Designing an antibody against a phage portal protein

An aspartate on a strand of the target, a phage portal protein, sits where a tyrosine and an arginine of the starting antibody Fv converge. Every structure and binding effect described here comes from computer prediction, not from a laboratory test.

Target sequence: MSAAACILYSDVPERLLISSIRHRDGVTEADLIAFDECPFSGEITETEHGMQIAFPWPRNRTMRHAIGDWLTHHGINFTVVM

Starting design: VH: QVQLVQSGAEVKKPGSSVKVSCKASGGSYSNYYISWVRQAPGQGLEWMGWIRLFSGETNYAQKFQGRVIITADESSNTAYMELNSLKSEDTAVYYCAKLDHLDPRGRVRDGGAAFDIWGQGTMVTVSS VL: DIVLTQTPLSLPVSLGDQASISCRSSQSAVGKYGNTYLHWYLQKPGQSPKLLIYKVSNRFSGVPDRFSGSGSGTDFTLKISRVEAEDLGVYFCSQLGSGGTITFGAGTKLELK

Computed backbone of the complex, before any changes:
């Protein structure tokens, strides 16, 4: 299992949601959301506590910083789940 | 724009193994799949398996289950396909291809599960 | 296992002809959310395959509008309204299966008479 950066959908600023695009993973049919200037699409899942978005949290340091910095830049709290 | 560049041609003996590399360069970061597809001389395309980048999840065609190992090295943006116990019928051009070309900057093309970018191919010849 | 049957296997044409290639699947290409995962590729002599049409009827970037795809369920067609020399080669359909597997048709060779 690879690590993920998880956020609550409700924590996403509305301005990012307005410009976002929902799409479907062409292999798993997972529900995905793509944000402007975000390096990765996030996977949306519904939980008993609301919708969650999970982004890749790569071992590659440059790629990990790209997603971590994007989240931090927009003030979005995230939890890394191993 | 992402480009896929594969390692060079190989000549192998029966019973040995081959490991072909596929380096992704250019374009934006994306959580896409790298698939391996082969084509024997004069024949059609045969899907071997894929790896989902950053998760490491793999899926193999039943025909190759147990003989193929697909891996990725995130630090070098390179996927690998290793085929073991080679036979003469494994002589083919081996392609890597990107499955699903989503732009992480928020562009969804409703394209799903299509091979939008292909490597140049790697000829593997298996002969005694 | 999904089987994709392409017809014809060889399609001789003159330049300017209309060409029509069929792909028939043993299982529906429709996913659980209504997407249809049937795609078309062209492999020109000596080249890697290139995507032409994805999800039945969507032309990939840079593909001329003389290419069109249609069909539903298990029966699909690729049409070329006026064949040009650069269209010669082998056309493959592909399908995504429910388990994330990929199947290719055997190919249709579009060639000059």
């Amino acid at each position: 299992m690879s690590a993920a950066a998880c956020i609550l959908y409700s924590d996403v600023p509305e301005r990012l949601l307005i410009s976002s695009i929902r799409h479907r993973d062409g292999v798993t049919e997972a529900d995905l959301i793509a944000f402007d200037e975000c390096p990765f699409s996030g996977e949306i899942t519904e939980t008993e506590h609301g919708m969650q978005i999970a982004f890749p949290w790569p071992r590659n340091r440059t790629m990990r910083h790209a997603i971590g910095d994007w989240l931090t830049h927009h003030g979005i709290n995230f939890t890394v789940v191993m | 724009q992402v480009q896929l560049v594969q390692s060079g041609a190989e000549v192998k003996k029966p019973g040995s193994s081959v490991k072909v590399s596929c380096k992704a360069s250019g374009g934006s970061y994306s959580n896409y799949y790298i698939s391996w597809v082969r084509q024997a001389p004069g024949q059609g395309l045969e899907w071997m398996g894929w790896i989902r980048l950053f998760s490491g999840e793999t899926n193999y065609a039943q025909k190759f289950q147990g003989r193929v190992i697909i891996t990725a090295d995130e630090s070098s943006n390179t996927a690998y396909m290793e085929l073991n116990s080679l036979k003469s019928e494994d002589t083919a051009v081996y392609y890597c291809a990107k499955l699903d070309h989503l732009d992480p900057r928020g562009r969804v093309r409703d394209g799903g599960a299509a091979f939008d970018i292909w490597g140049q191919g790697t000829m593997v010849t298996v002969s005694s | 296992d999904i089987v994709l049957t392409q017809t014809p296997l060889s399609l001789p044409v003159s330049l300017g002809d209309q060409a029509s290639i069929s792909c028939r699947s043993s299982q529906s290409a429709v996913g659980k959310y209504g997407n249809t995962y049937l795609h078309w590729y062209l492999q020109k002599p000596g080249q890697s395959p290139k995507l032409l049409i994805y999800k039945v009827s969507n032309r990939f970037s840079g593909v001329p509008d003389r290419f069109s795809g249609s069909g539903s369920g298990t029966d699909f067609t690729l049409k070329i309204s006026r064949v040009e020399a650069e269209d010669l080669g082998v056309y493959f359909c592909s399908q995504l299966g429910s388990g994330g597997t990929i199947t290719f048709g055997a190919g249709t060779k579009l060639e000059l008479k």

Numbering is sequential along each chain, and residues without a heavy-chain or light-chain label belong to the target. That aspartate is Asp25. Nearby lie Val27 and Glu29, and the site extends to Pro39, Phe40 and Met63. Each variant is made from the best design so far, called the parent.

1. Consider heavy-chain Ser55 to Asp, in CDR-H2, where the serine grazes the target's Ser2. Does it raise, lower or preserve binding? Prediction: it preserves it, and the parent stays. The aspartate hydrogen-bonds to Ser2, but contacts with Met63 and Val27 disappear elsewhere, perhaps cancelling the gain.

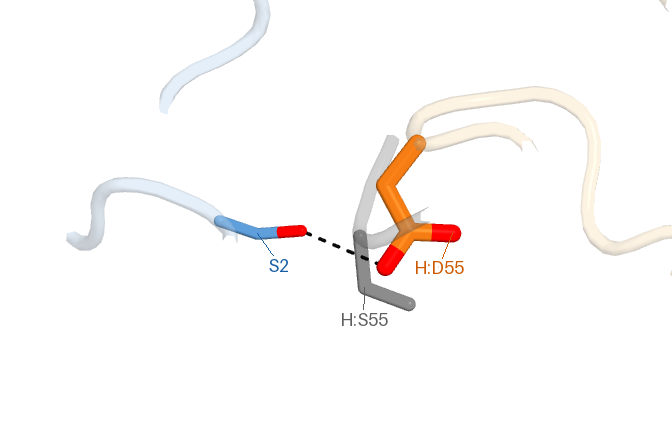
Heavy-chain Ser55 to Asp beside Ser2, with the old side chain gray, the new one orange and the target blue. Here and below, any dashes link polar atoms that lie close in one sampled model; the text goes by what most predictions agree on, which may be fewer bonds.

2. Rank light-chain Gly31 to Lys against the parent, whose CDR-L1 glycine just brushes Glu29. Which binds more strongly? Prediction: the parent does. The variant has no reliable pose, so contacts cannot explain the loss. A positive charge near a glutamate is apparently not enough.

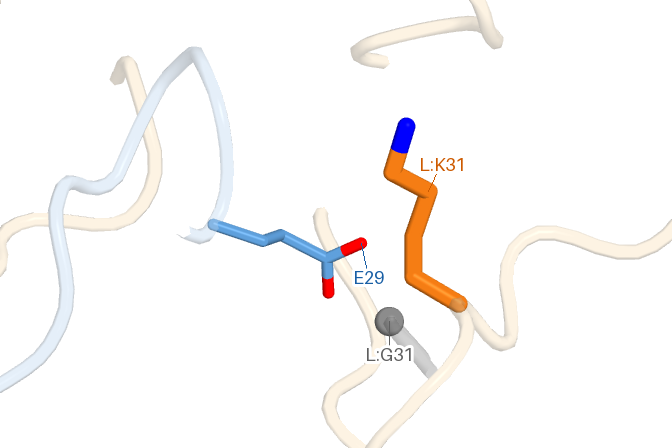
Light-chain Gly31 to Lys beside Glu29.

3. Is the binder improved by heavy-chain Tyr33 to Trp? This CDR-H1 tyrosine hydrogen-bonds to Asp25 and rests against Asp25 and Val27. Prediction: it appears not; binding worsens greatly. No dependable pose emerges. Tryptophan is bulkier and lacks the hydroxyl, so it probably cannot reproduce the fit.

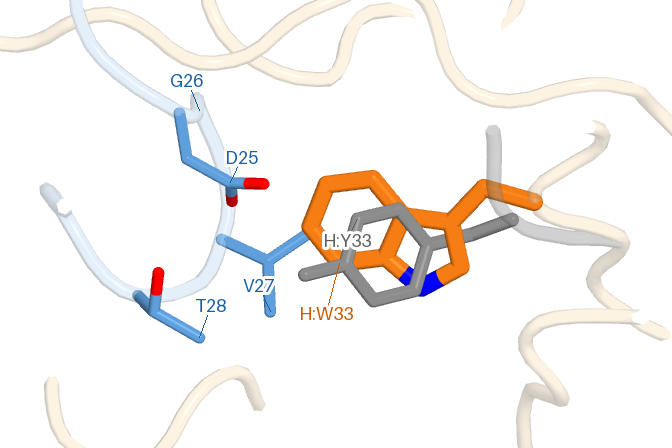
Heavy-chain Tyr33 to Trp near Asp25 and Val27.

4. Would heavy-chain Ser28 to Thr, His101 to Gln and Arg109 to Gly, with light-chain Gly31 to Arg, compromise the hold on the target? Of the old residues, only the glycine makes even a glancing contact, with Glu29. Prediction: unlikely; the hold probably tightens, and this variant becomes the parent. Light-chain Arg31 forms a salt bridge with Glu29 and hydrogen-bonds to the backbone of Gly26 and Val27. Heavy-chain Gln101 lies against Asp25, while heavy-chain Gly109 skims His23. Arginine's branched tip can bridge several acceptors more readily than lysine's, which may matter here, but no mutation can be credited alone.

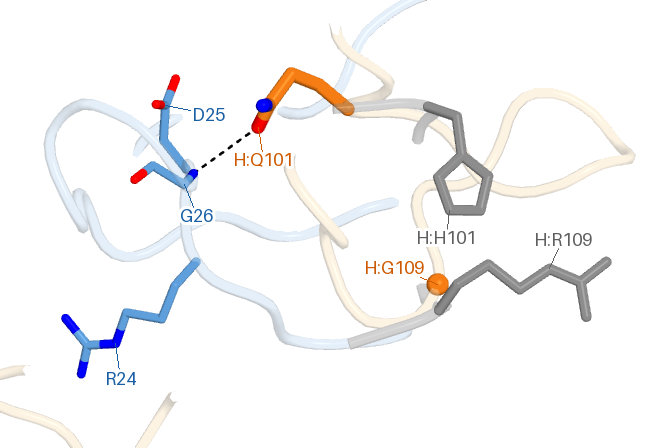
Heavy-chain His101 to Gln and Arg109 to Gly near Arg24, Asp25 and Gly26.

5. Consider heavy-chain Ser55 to Ala, Gln101 to His and Val108 to Ser, with light-chain Leu38 to Phe. The first three old residues meet Ser2 lightly, Asp25 closely and Ala34 lightly; the leucine has no steady contact. Does binding rise, fall or hold? Prediction: it falls. Heavy-chain His101 still meets Asp25, heavy-chain Ala55 makes a backbone hydrogen bond to Ser2, and the other two stay clear of the target. These small changes do not explain the decline.

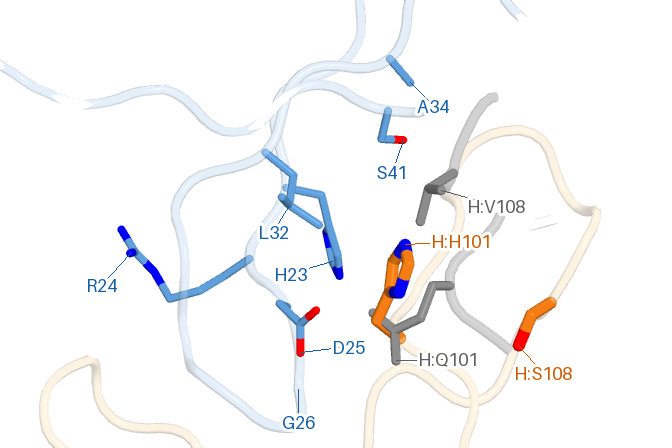
Heavy-chain Gln101 to His and Val108 to Ser near Asp25, Ala34 and Ser41.

6. Rank a variant carrying heavy-chain Gln101 to His, Val108 to Asp and Gly109 to Tyr, plus light-chain Tyr33 to Lys. In the parent, these positions respectively touch Asp25, graze Ala34, graze His23, and lie against Arg24 and Glu29. Which binds more strongly? Prediction: neither; they look equivalent, so the parent stays. Light-chain Lys33 keeps contact with Glu29 and gains a salt bridge with Asp31, but approaches the positive Arg24. Heavy-chain Tyr109 settles against His23, while heavy-chain His101 loses Asp25. Gains and losses may balance.

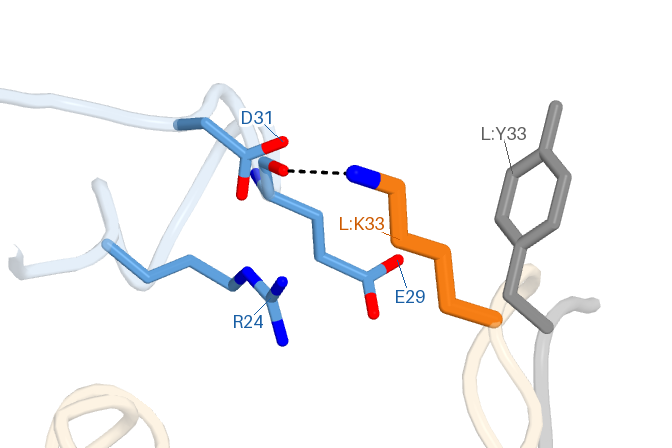
Light-chain Tyr33 to Lys among Arg24, Glu29 and Asp31.

7. Is the binder improved by heavy-chain Tyr33 to Met, replacing the ring that covers Val27 and hydrogen-bonds to Asp25? Prediction: it appears not; binding is far weaker. The variant cannot be placed with confidence. Methionine offers neither a flat ring nor a hydroxyl, so hydrophobic bulk alone seems insufficient.

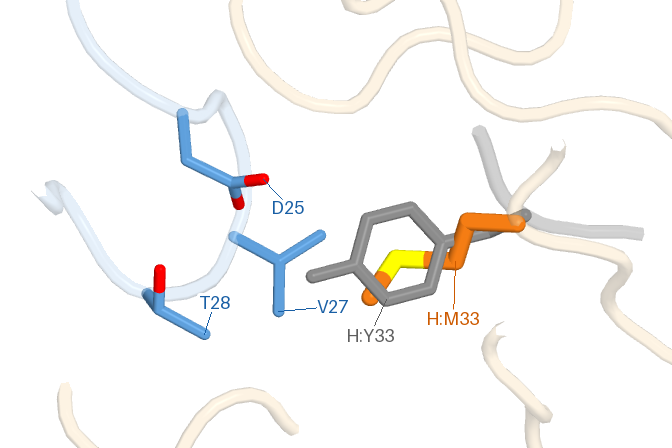
Heavy-chain Tyr33 to Met near Asp25, Val27 and Thr28.

8. Would heavy-chain Thr28 to Ile, Tyr33 to Phe and Gly111 to Pro, with light-chain Tyr33 to Lys, compromise the hold? The threonine has no lasting contact and the glycine brushes Gly26. The heavy-chain tyrosine engages Asp25 and Val27, the light-chain one Arg24 and Glu29. Prediction: yes, probably severely. No trustworthy pose remains. Losing the hydroxyl that meets Asp25 is a plausible cause, though proline could also distort CDR-H3.

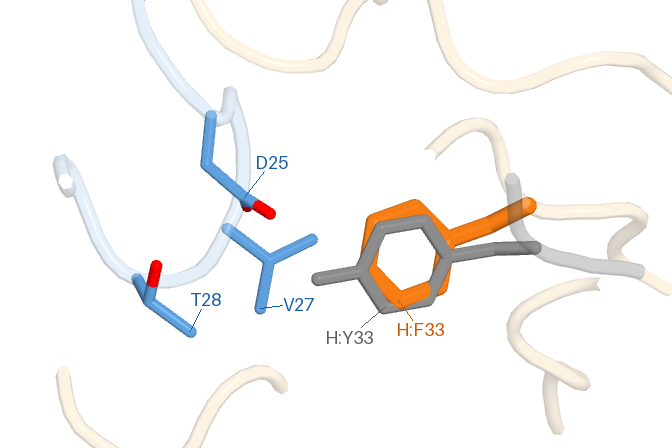
Heavy-chain Tyr33 to Phe near Asp25, Val27 and Thr28.

9. Consider heavy-chain Gly106 to Arg and Arg107 to Tyr, with light-chain Arg31 to Met and Tyr33 to Asn. The glycine is free of the target, and its neighbour skims Ala34 and Phe35. The light-chain pair holds Glu29, Arg24 and the backbone of Gly26 and Val27. What happens to binding? Prediction: it drops sharply. The pose becomes uncertain, possibly because two partners of Glu29 change at once.

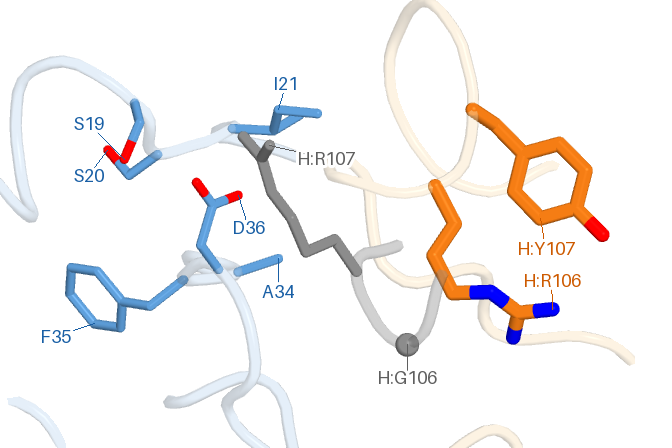
Heavy-chain Gly106 to Arg and Arg107 to Tyr near Ala34, Phe35 and Asp36.

10. Rank light-chain Tyr33 to Met against the parent, whose ring lies against Arg24 and Glu29. Which binds more strongly? Prediction: the parent does. Methionine reaches both residues, so the difference probably lies in the quality of the packing: a flexible chain covers them less well than a broad ring.

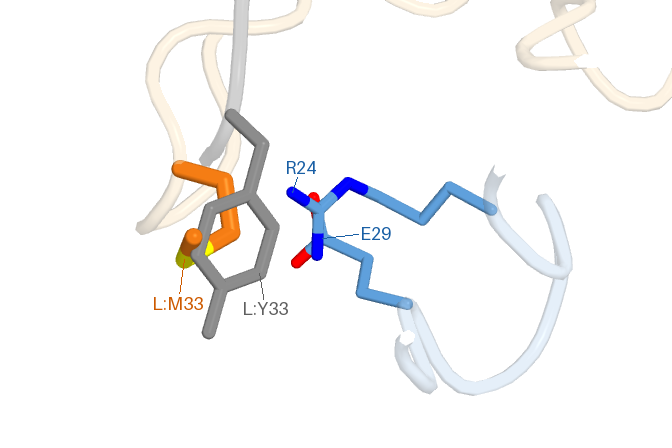
Light-chain Tyr33 to Met beside Arg24 and Glu29.

11. Is the binder improved by heavy-chain Val108 to Asp and Gly109 to Glu, with light-chain Arg31 to Tyr and Tyr37 to Asn? The heavy-chain pair grazes Ala34 and His23. The arginine bonds to Glu29, Gly26 and Val27, and the tyrosine rests on Gly26. Prediction: it appears not; binding worsens markedly. Light-chain Tyr31 touches Glu29 without the salt bridge or backbone bonds, and light-chain Asn37 loses Gly26. These losses probably outweigh the new packing of heavy-chain Glu109 against Arg22 and His23.

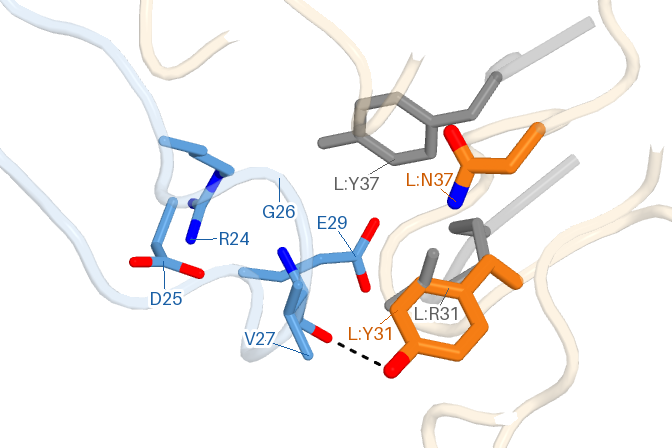
Light-chain Arg31 to Tyr and Tyr37 to Asn near Gly26, Val27 and Glu29.

12. Would heavy-chain Val108 to Gly compromise the hold, given that this CDR-H3 valine makes a glancing contact with Ala34? Prediction: unlikely; the hold probably stays the same, and the parent is kept. The glycine has no steady contact, while heavy-chain Gln101 gains a hydrogen bond to Asp25. The valine seems to contribute little in this parent.

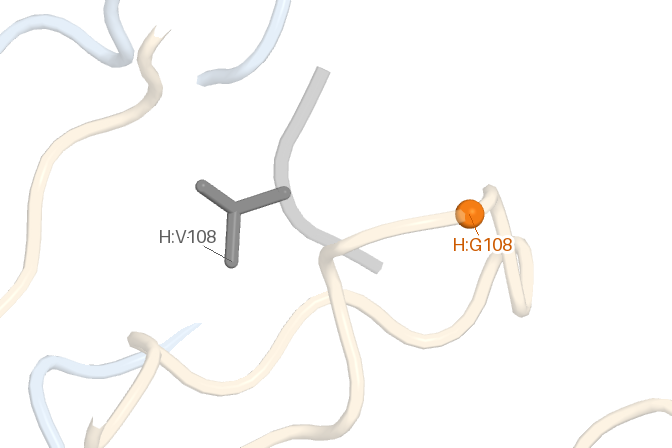
Heavy-chain Val108 to Gly, with no target residue close enough to be drawn.

13. Consider light-chain Tyr33 to Asn alone, at the position that spans Arg24 and Glu29. Does it raise, lower or preserve binding? Prediction: it lowers it greatly. No convincing pose is found. Asparagine is probably too short to cover the two long side chains that tyrosine and methionine both reach.

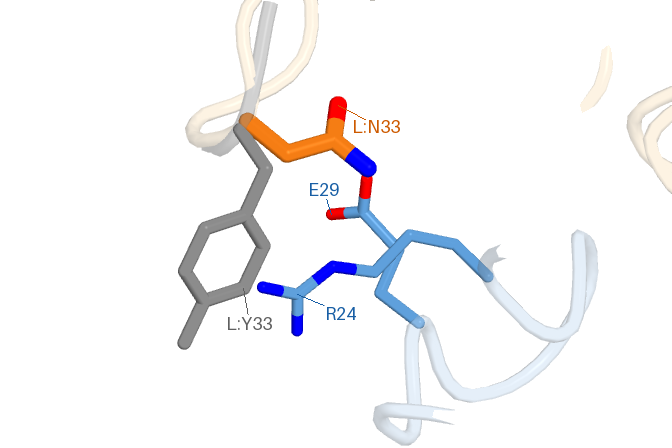
Light-chain Tyr33 to Asn beside Arg24 and Glu29.

14. Rank heavy-chain Pro104 to Ile against the parent, where this CDR-H3 proline makes no steady contact. Which binds more strongly? Prediction: the variant appears far stronger, and it becomes the parent. The isoleucine packs against His23. Heavy-chain Gln101 now hydrogen-bonds to the Arg24 backbone, and heavy-chain Val108 meets Pro39 and Ser41, although a framework bond to Asn60 is lost. Replacing the rigid proline probably both adds hydrophobic surface and lets the loop settle onto the target.

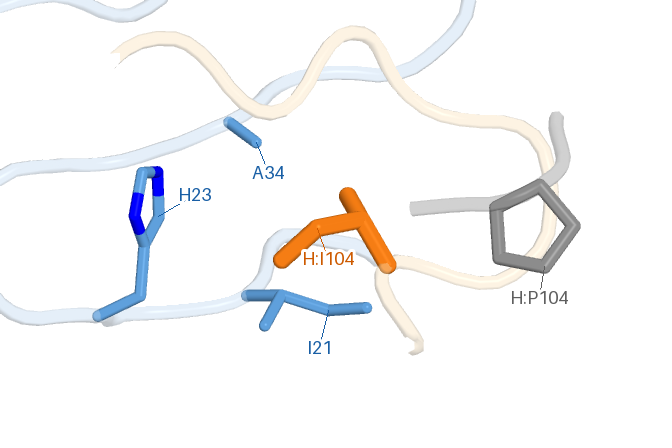
Heavy-chain Pro104 to Ile near Ile21, His23 and Ala34.

15. Is the binder improved by heavy-chain Arg52 to Gly, Arg107 to Tyr, Asp110 to Glu and Gly112 to Ser? The first arginine forms a salt bridge with Asp25. The second now pairs with Asp36, bonds to the Ser19 backbone and lies along Ile21, Ala34 and Phe35. The aspartate engages Phe40 and Ser41, and the glycine's backbone bonds to Asp25 and Gly26. Prediction: it appears not; binding is much poorer. There is no reliable pose. Removing both salt bridges is a likely cause, but the mutations cannot be separated.

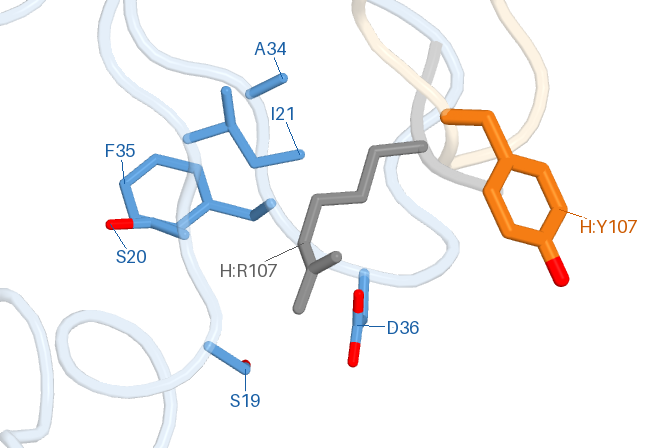
Heavy-chain Arg107 to Tyr near Ser19, Ile21, Ala34, Phe35 and Asp36.

16. Would light-chain Tyr33 to Gly, removing the side chain that covers Arg24 and Glu29, compromise the hold? Prediction: yes, probably by a wide margin. The glycine makes only a backbone hydrogen bond to Glu29. Heavy-chain Ile104 also leaves His23, and heavy-chain Gln101 releases Arg24, suggesting that the ring helps position the target against CDR-H3.

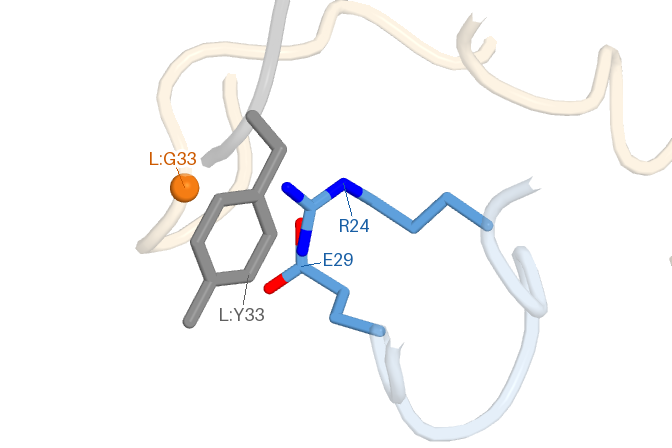
Light-chain Tyr33 to Gly beside Arg24 and Glu29.

17. Consider heavy-chain Ser30 to Pro, Tyr33 to Trp and Asp110 to Phe, with light-chain Gly100 to Ile. The serine skims Pro39 and Phe40, the tyrosine holds Asp25 and Val27, the aspartate meets Phe40 and Ser41, and the glycine brushes Val27. How does binding respond? Prediction: it falls steeply. The pose is unresolved. The tryptophan was very damaging alone and may suffice to explain this, leaving the other mutations unjudged.

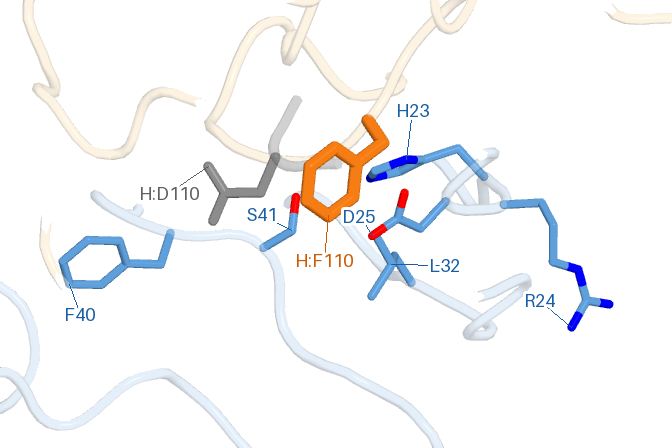
Heavy-chain Asp110 to Phe near Asp25, Phe40 and Ser41.

18. Rank heavy-chain Val108 to Gly against the current parent, where the valine rests on Pro39 and its backbone hydrogen-bonds to Ser41. Which binds more strongly? Prediction: the parent, by far. The glycine loses both contacts, and heavy-chain Arg107 lets go of Ser19 and Ile21. The same mutation was neutral in variant 12, so the valine seems to matter once heavy-chain Ile104 has reseated the loop.

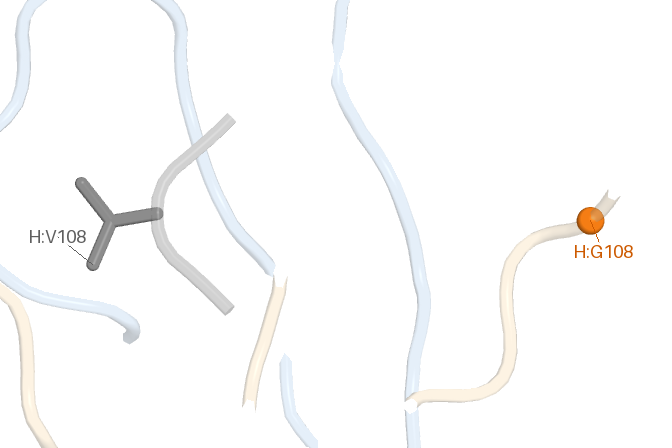
Heavy-chain Val108 to Gly in the parent carrying heavy-chain Ile104, with no target residue close enough to be drawn.

The best design is variant 14, which carries heavy-chain Ser28 to Thr, His101 to Gln, Pro104 to Ile and Arg109 to Gly, plus light-chain Gly31 to Arg. It is predicted to bind far better than the start, with moderate confidence in the modelled interface.

Final design: VH: QVQLVQSGAEVKKPGSSVKVSCKASGGTYSNYYISWVRQAPGQGLEWMGWIRLFSGETNYAQKFQGRVIITADESSNTAYMELNSLKSEDTAVYYCAKLDQLDIRGRVGDGGAAFDIWGQGTMVTVSS VL: DIVLTQTPLSLPVSLGDQASISCRSSQSAVRKYGNTYLHWYLQKPGQSPKLLIYKVSNRFSGVPDRFSGSGSGTDFTLKISRVEAEDLGVYFCSQLGSGGTITFGAGTKLELK

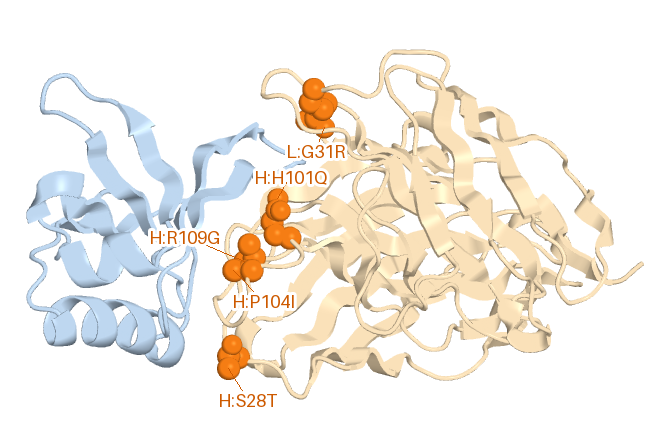
The final complex, with the target pale blue, the binder pale orange and side chains that differ from the start as orange spheres.

The predictions favor a binder that surrounds the target's stretch from His23 to Glu29. Asp25 is best served by heavy-chain Tyr33, with its ring and hydroxyl, alongside the positive heavy-chain Arg52. Arg24 and Glu29 suit a broad ring at light-chain position 33. Light-chain Arg31 adds a salt bridge and backbone bonding, though it was never tested alone.

In CDR-H3, the predictions favor a hydrophobic heavy-chain Ile104 against His23 and, with it, heavy-chain Val108 against Pro39. Heavy-chain Arg107 then pairs with Asp36, and heavy-chain Asp110 bonds to Ser41. The aromatic heavy-chain Tyr29 and Phe54 cover the patch around Phe40 and Met63, but their importance is untested.

The changes to avoid, on these predictions, are replacing heavy-chain Tyr33, putting a short side chain at light-chain position 33, using lysine at light-chain position 31, and trimming heavy-chain Val108 once the loop lies against the target.